Engineer: What is the target, and where does the binder sit on it?

Analyst: It is a bacterial protein with a MerR-type helix-turn-helix domain, a fold known for binding DNA. The site is mostly helical, with a neighboring strand. Every structure and outcome here is computed, with no assay behind any verdict.

Engineer: The target sequence is: MRIGELARQSGCDVETVRYYEKAGLLPAPSRSESGYRQYMPPHLERLQFIRHCRSLQMSIPDIRILLEFQAQPTSGCQGVNDLLDHHIELIQVQMHKLQSLEQQLMKLRHQCEQPHLVQECGILQNLSDVASSTDSGGHTQQHTTA

The starting design, an 83-residue minibinder, is: EEYFFEDFFRRADELARRADGMDDDELFDDFLDIFLDLMFERARRRGGDDDGDDDDLYRAFQEFRAYFQQWKANYRRRRRRRH

A model of the two together, with the target as the first chain:
């Protein structure tokens, strides 16, 4: 199949498919007599694997490692398990960061419980005050008018 | 970077002068080859160590991809005005 059809079936754009080919994640296709790149079903399967790994937020180096393991199906799986365990740990760190961010936004939302003008908004004032400091933004809500 | 795009434009213009009668898909495939070759050549010249740079190169590619797609659309418009 030509690259346009491969891109459609895999859900990647043409530029991304060619990037993976250039980076060595996708094997080089054969050429037709007319000079067009001809991609085969194994190219589609590998591209779908790469896209799935990207949807799990896996890095290009990690995907390269997984592809190498795929090429050696009789090897032990410990390296794959270790890679996944490490990736899960990274995702857990991101989850904790997002939970902290959620709590900060909820505190900000509660600073403006009465309808009033934007110039009187405690949310905008708090954002301005924190932006003027080098604080990492993780601290408790500011008291406004209590 | 500004130097990267100047080099790409120079090489793409040379190819376009030889491209009379080429299908648009063939032409853009060759432009993409030039684009990617320059990206990987530039990465190789910077470090020579590739282990930690795969993600940095992919992030740079994402930025350049948007530019390449826009340039490709503009090039199609300019090519149609000749006809």
């Amino acid at each position: 199949m030509r690259i346009g059809e491969l891109a459609r079936q895999s859900g990647c754009d043409v530029e991304t498919v060619r990037y993976y080919e250039k980076a060595g994640l996708l094997p080089a296709p054969s050429r037709s007599e007319s000079g067009y790149r001809q991609y085969m079903p194994p190219h589609l399967e590998r591209l779908q694997f790469i896209r799935h790994c990207r949807s799990l937020q896996m890095s290009i180096p990690d995907i390269r490692i997984l592809l190498e393991f795929q090429a050696q199906p009789t090897s032990g799986c410990q390296g794959v398990n270790d890679l996944l365990d490490h990736h899960i740990e990274l995702i857990q760190v991101q989850m904790h960061k997002l939970q902290s961010l959620e709590q900060q936004l909820m505190k900000l939302r509660h600073q403006c419980e009465q309808p009033h003008l934007v110039q009187e908004c405690g949310i905008l004032q708090n954002l301005s005050d924190v932006a003027s400091s080098t604080d990492s933004g993780g601290h408790t809500q500011q008291h406004t008018t209590a | 970077e500004e130097y990267f795009f100047e080099d790409f434009f120079r090489r793409a213009d040379e190819l376009a002068r030889r491209a009379d009668g080429m299908d648009d898909d063939e032409l853009f495939d060759d432009f993409l080859d030039i684009f990617l070759d320059l990206m990987f050549e530039r990465a190789r010249r910077r470090g020579g160590d590739d282990d930690g740079d795969d993600d940095d190169l992919y992030r740079a590619f994402q930025e350049f991809r948007a530019y390449f797609q826009q340039w490709k659309a503009n090039y199609r418009r300019r090519r149609r005005r000749r006809h």

How do they meet?

Analyst: On the binder's second helix, D29 and D33 form salt bridges with target R18 and R37, and D37 with K22. Binder L32, L36, F40, L57, F61 and R65 pack along the target stretch from E15 to A23.

Engineer: The first candidate carries F40->L, F68->S and Q69->H. Binder F40 rests on target Y19, K22 and A23, while the other two have no steady contact. What happens?

Analyst: The calculation strongly disfavors it and gives no reliable pose. Leucine may cover that patch less well than a ring, but the three replacements cannot be separated.

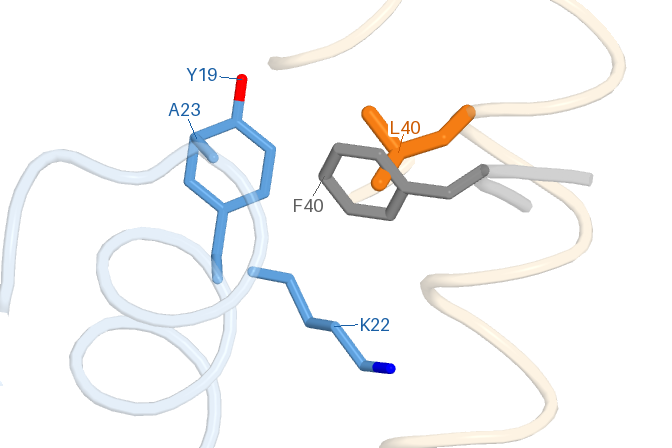
F40->L near target Y19, K22 and A23, with the old side chain gray, the new one orange and target residues blue. Each close-up shows one of several predicted models, with close polar atoms joined by dashes; a bond that most other predictions lack is treated as absent in the text.

Engineer: Back on the starting design, what about D29->E and D55->T? D29 pairs with target R18 and R37, and D55 has no regular partner.

Analyst: The calculation is essentially indifferent, so the working design stays. E29 keeps the R37 bridge but loses R18, T55 makes no steady contact, and binder G52 gains a backbone hydrogen bond to target R54. Keeping the negative charge may be enough at position 29.

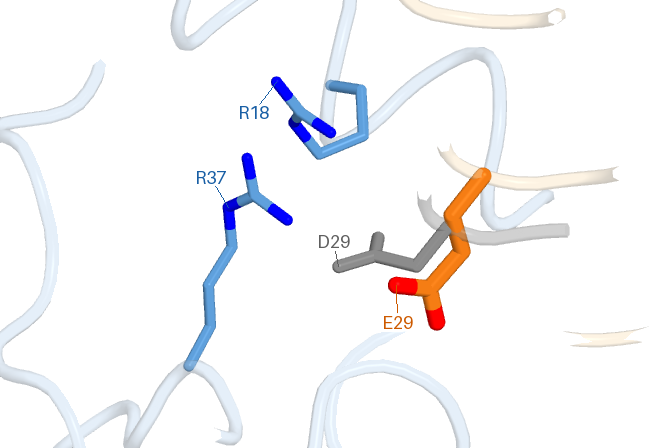
D29->E beside target R18 and R37.

Engineer: Next come D54->A, Y58->F and Q69->L, all in the third helix. None of the old residues touches the target consistently.

Analyst: This candidate is favored, and all three replacements enter the working design. A54 packs against target I60 and P61. F58 lies against T16, Y19, Y20 and R54, with a backbone hydrogen bond to Y19, while L69 only grazes E15. Shedding a charge and a hydroxyl plausibly lets the helix settle onto nonpolar surface, though no replacement earns sole credit.

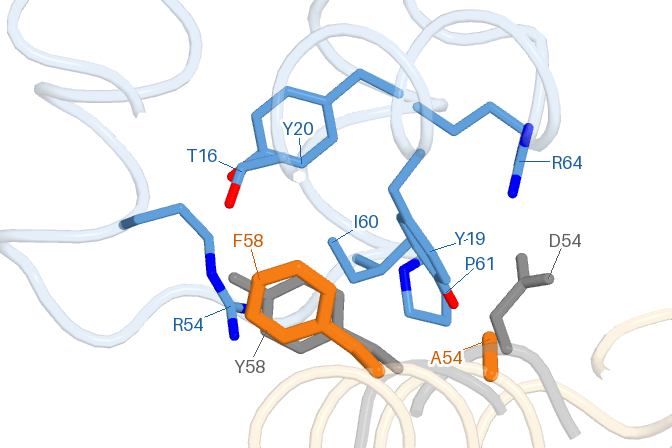
Y58->F and D54->A among target T16, Y19, Y20, R54, I60, P61 and R64.

Engineer: And D25->E with R42->E? Neither second-helix residue has a lasting target contact.

Analyst: The pair is neither favored nor disfavored, and is not kept. E25 just brushes target R2, and E42 finds no partner. Both probably lie too far out to matter much.

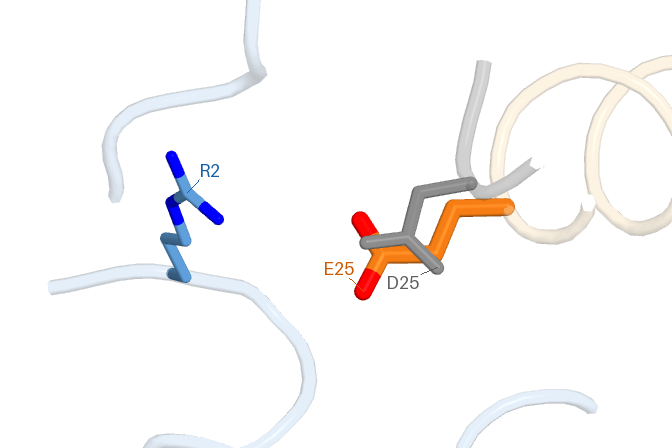
D25->E near target R2.

Engineer: Take R65->K, F68->K and L69->K. R65 packs and forms salt bridges with target D13 and E15, and the other two skim E15.

Analyst: That is heavily disfavored. K65 still packs there, bridges D13 and adds a hydrogen bond to T16, but the E15 bridge passes to K68. K69 has no steady contact. Binder L57 also leaves target Y19 as M39 arrives. Lysine may not reproduce the way arginine's broad tip spans both acids.

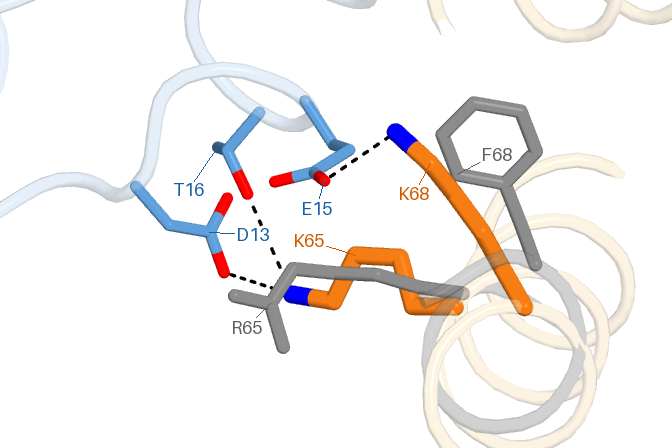
R65->K and F68->K by target D13, E15 and T16.

Engineer: How about L57->N and F68->Y? L57 packs against target Y19, and F68 lightly touches E15.

Analyst: The calculation disfavors them. N57 scarcely reaches Y19, which binder M39 now contacts, and Y68 has no steady partner. Either replacement could be responsible.

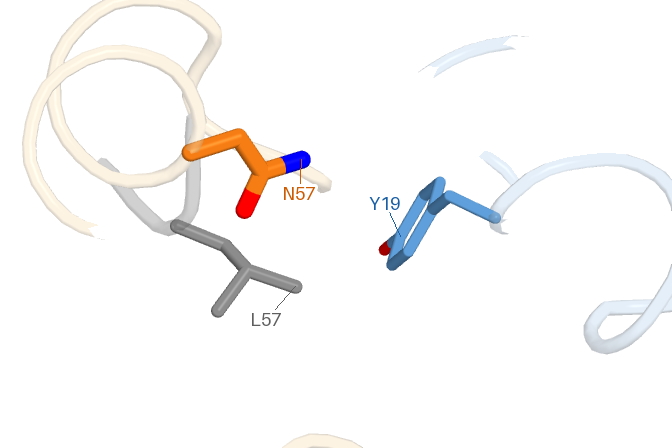
L57->N near target Y19, with the old binder laid onto the new pose.

Engineer: Suppose L57->N, at that same Y19 contact, comes with R11->Q. R11 is in the first helix and makes no steady target contact.

Analyst: This is disfavored by a wide margin. N57 again grazes Y19, and Q11 stays uninvolved. Binder R65 loses its bridge to target D13 and its packing on E15. Those losses may matter, but the contacts do not show how the replacements cause them.

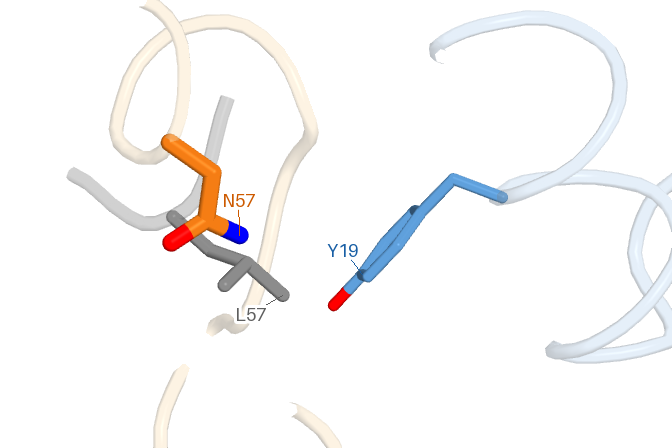
L57->N and target Y19, with the old binder overlaid on the new pose.

Engineer: Now L57->N is paired with E26->L. L57 still sits on target Y19, and E26, in the second helix, has no regular partner.

Analyst: The calculation favors this pair, and both join the working design. L26 packs against target Y36, N57 only brushes Y19, and binder D51 gains a salt bridge to target R64. Leucine suits an aromatic face better than glutamate does. Since L57->N also appears in two disfavored candidates, L26 is the likelier source of the gain, though it is not tested alone.

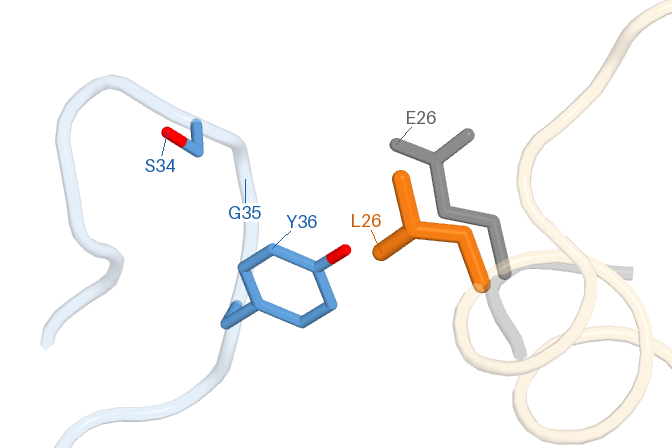
E26->L beside target S34, G35 and Y36.

Engineer: From there, what do D25->E and R65->L do? D25 skims target R2 and Y36, while R65 bridges D13 and E15.

Analyst: They are strongly disfavored. E25 gains a bridge to R2 and packs on Y36, and N57 hydrogen-bonds to Y19. However, L65 hardly touches E15, and both the D51 bridge to R64 and the F68 packing on E15 disappear. D25->E was in a neutral candidate earlier, so suspicion falls on removing the positive charge facing two acids.

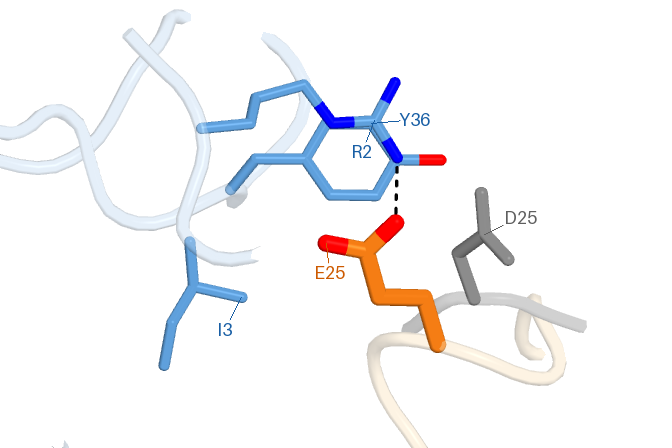
D25->E near target R2, I3 and Y36.

Engineer: In the loop before the third helix, consider D49->G and D51->P. D49 has no steady contact, while D51 packs on target P61 and bridges R64.

Analyst: The calculation disfavors this sharply. G49 stays uninvolved, and P51 lies against target Y19. Binder D50 takes over R64, D53 bridges R54, and G52 makes a backbone hydrogen bond to Y19. Meanwhile A54 loses I60 and P61, and D55 loses S59. Glycine and proline probably reshape the loop and unseat the start of the helix.

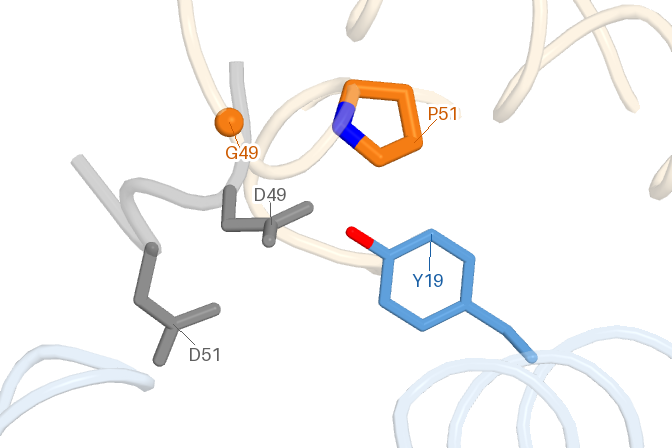
D51->P and D49->G with target Y19, the old binder laid onto the new pose.

Engineer: What if D25->E and R65->L come with Y67->F? D25 grazes target R2 and Y36, R65 holds D13 and E15, and Y67 has no lasting contact.

Analyst: The set is strongly disfavored. E25 again engages R2 and Y36, and binder D23 packs on Y36. Neither L65 nor F67 has a steady contact, and D51 comes off P61. The extra contacts apparently cannot make up for the missing arginine.

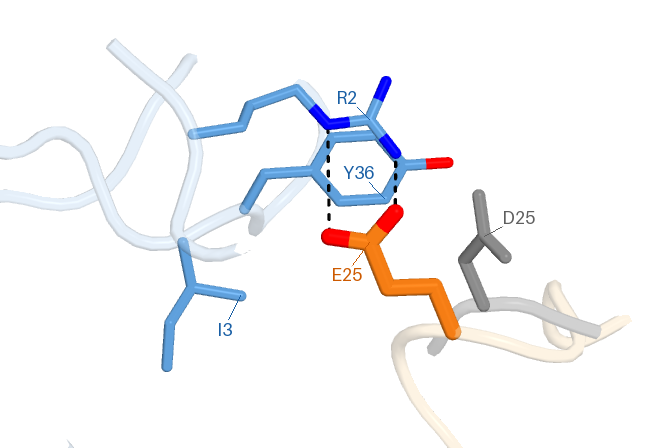
D25->E with target R2, I3 and Y36.

Engineer: Then there are Y3->R in the first helix and F31->V in the second. Neither old residue has a steady target contact.

Analyst: This candidate is disfavored. The new residues make no steady contact either, though binder M39 now packs on target Y19. The contacts do not explain the result; losing two aromatics might disturb the binder's own packing.

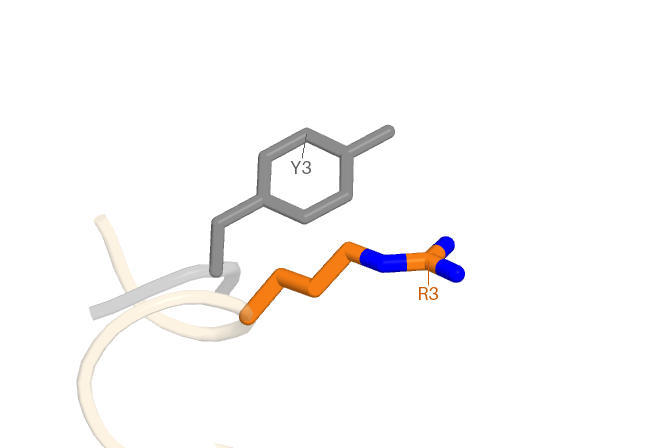
Y3->R with the old binder laid onto the new pose, and no target residue close enough to draw.

Engineer: What about D33->Y, F40->L and F68->V? D33 bridges target R18 and R37, F40 covers Y19, K22 and A23, and F68 packs on E15.

Analyst: They are heavily disfavored, and the binder cannot be placed with confidence. Tyrosine cannot supply the charge those arginines pair with, and two rings give way to smaller side chains. Any of these could contribute.

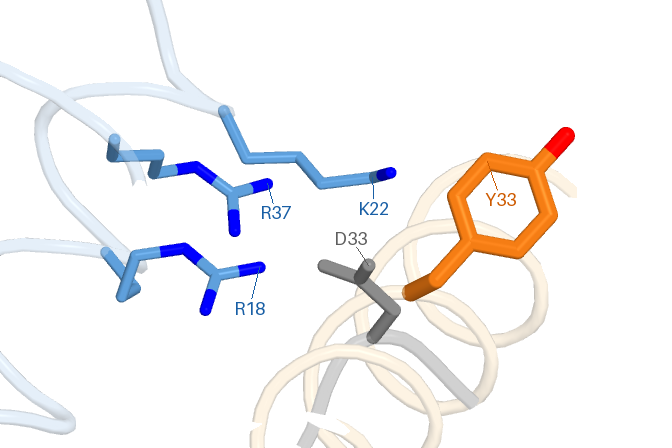
D33->Y near target R18, K22 and R37, with the variant laid onto the earlier pose.

Engineer: And D29->Y with F40->W? D29 pairs with target R18 and R37, and F40 rests on Y19, K22 and A23.

Analyst: The calculation strongly disfavors them, leaving no dependable pose. Position 29 loses its charge, and tryptophan may crowd the patch. Both smaller and larger residues at 40 now appear in disfavored candidates, hinting at a close fit, though always alongside other replacements.

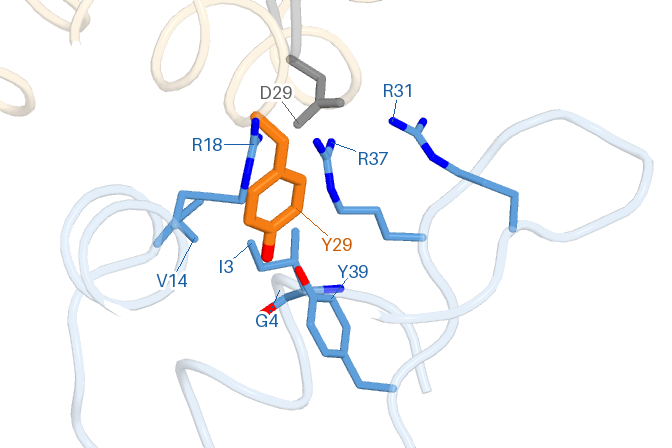
D29->Y near target R18, R31 and R37, with the variant laid onto the earlier pose.

Engineer: Another candidate combines D29->E and L36->F. D29 bridges target R18 and R37, and L36 packs on R18 and Y19.

Analyst: It is disfavored by a large margin. E29 bridges R31 and R37 and has a backbone hydrogen bond with R18. F36 keeps leucine's contacts and adds K22, but binder D51 loses P61 and R64. D29->E seemed tolerated earlier, so the bulkier F36 may be shifting the binder and pulling its loop away.

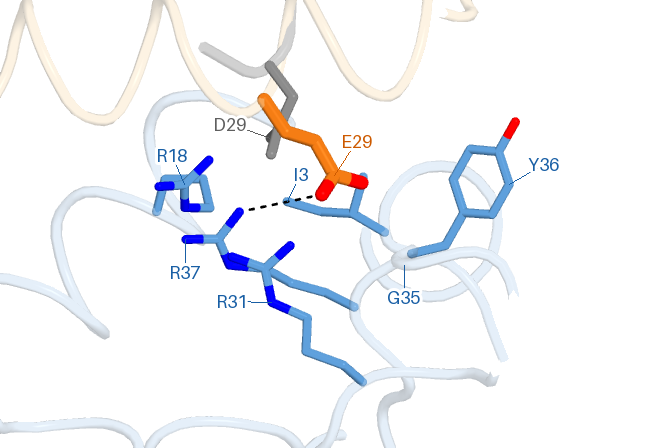
D29->E near target R18, R31, Y36 and R37.

Engineer: How do A54->D and F58->W fare? A54 packs on target I60 and P61. F58 touches T16, Y19, Y20, R54 and I60, with a backbone hydrogen bond to Y19.

Analyst: The calculation disfavors them strongly. D54 has no steady contact, W58 keeps only T16 and Y19, and binder D55 loses R54, S59 and I60. New contacts from D33 to K22 and M39 to Y19 do not compensate. A charge facing nonpolar residues and an oversized ring could each hold the helix off.

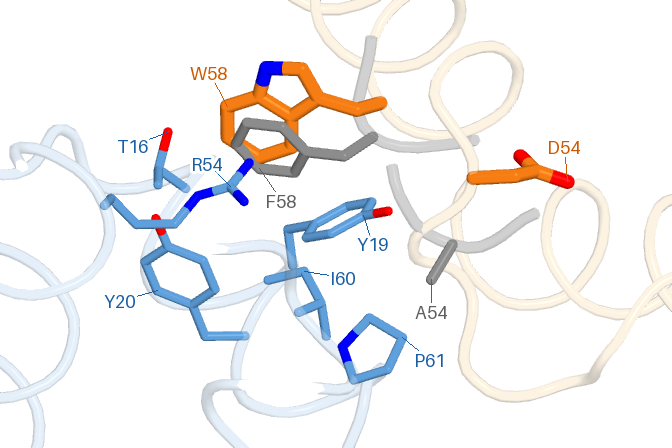
F58->W and A54->D among target T16, Y19, Y20, R54, I60 and P61.

Engineer: What of R65->L with F68->Y? R65 bridges target D13 and E15, and F68 leans on E15.

Analyst: Strongly disfavored is the verdict, with no trustworthy pose. The common thread with earlier R65 candidates is the lost arginine, though F68->Y may contribute.

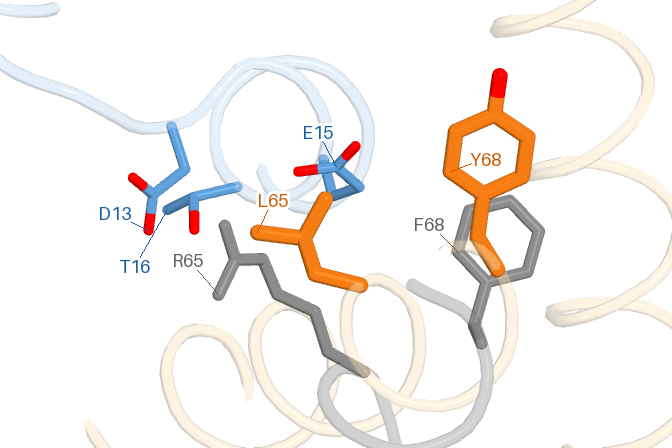
R65->L and F68->Y by target D13, E15 and T16, with the variant laid onto the earlier pose.

Engineer: Consider D51->W, F58->Y and F61->H. D51 meets target P61 and R64, F58 touches T16, Y19, Y20, R54 and I60, and F61 packs on E15, T16 and Y19.

Analyst: The trio is heavily disfavored. W51 packs on A23 and R64 but cannot form the bridge, and Y58 loses R54, I60 and the backbone hydrogen bond. H61 keeps its neighbors and hydrogen-bonds to T16. Binder M39 and A54 gain contacts with Y19, but R65 loses D13 and F68 loses E15. The more polar rings may seat the helix differently.

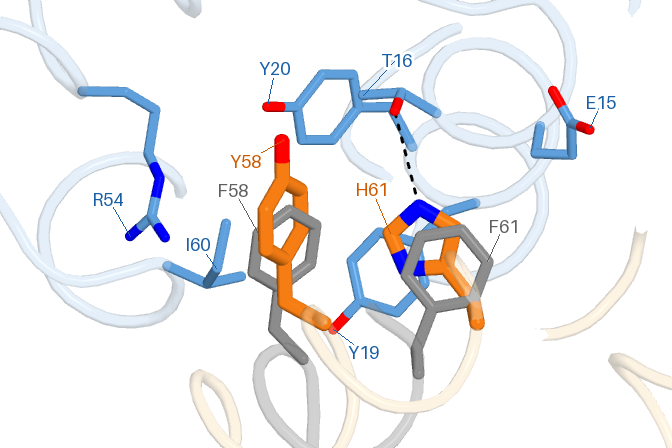
F58->Y and F61->H among target E15, T16, Y19, Y20, R54 and I60.

Engineer: And D29->S with F61->N? D29 bridges target R18 and R37, and F61 lies on E15, T16 and Y19.

Analyst: The calculation sharply disfavors this, and the pose is uncertain. Serine removes a charge and asparagine a broad packing surface, so either could explain it.

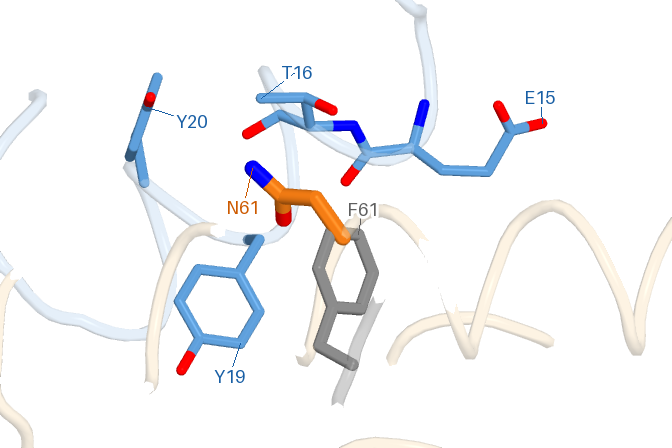
F61->N near target E15, T16, Y19 and Y20, with the variant laid onto the earlier pose.

Engineer: Which design comes out best overall?

Analyst: The working design with E26->L, D54->A, L57->N, Y58->F and Q69->L. It is strongly favored over the start, and its predicted interface is confident.

Its sequence is: EEYFFEDFFRRADELARRADGMDDDLLFDDFLDIFLDLMFERARRRGGDDDGDADDNFRAFQEFRAYFLQWKANYRRRRRRRH

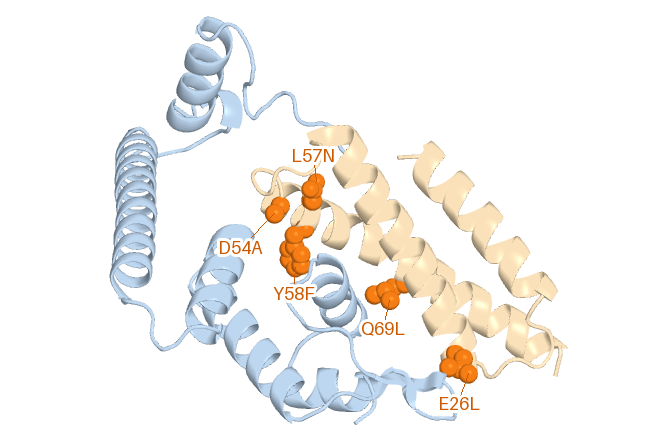
The final complex, with the target pale blue, the binder pale orange and side chains that differ from the start as orange spheres.

Engineer: So what does this target want from a binder?

Analyst: The predictions favor a nonpolar center around target Y19, with phenylalanines at binder 40, 58 and 61 and leucine at 36. They also favor a small nonpolar residue at 54 against target I60 and P61, and leucine at 26 against Y36.

Around that center, they favor matched charges. Binder acids at 29 and 33 face target R18 and R37, D37 faces K22, D51 faces R64, and D55 faces R54. Binder R65 spans target D13 and E15, with F68 packing beside it.

They argue against removing those charges, resizing the central side chains or making them polar, and putting glycine and proline into the loop. New contacts often fail to offset losses elsewhere. Because replacements always come in groups, each single-position preference remains an inference, and whether any design really binds is unknown.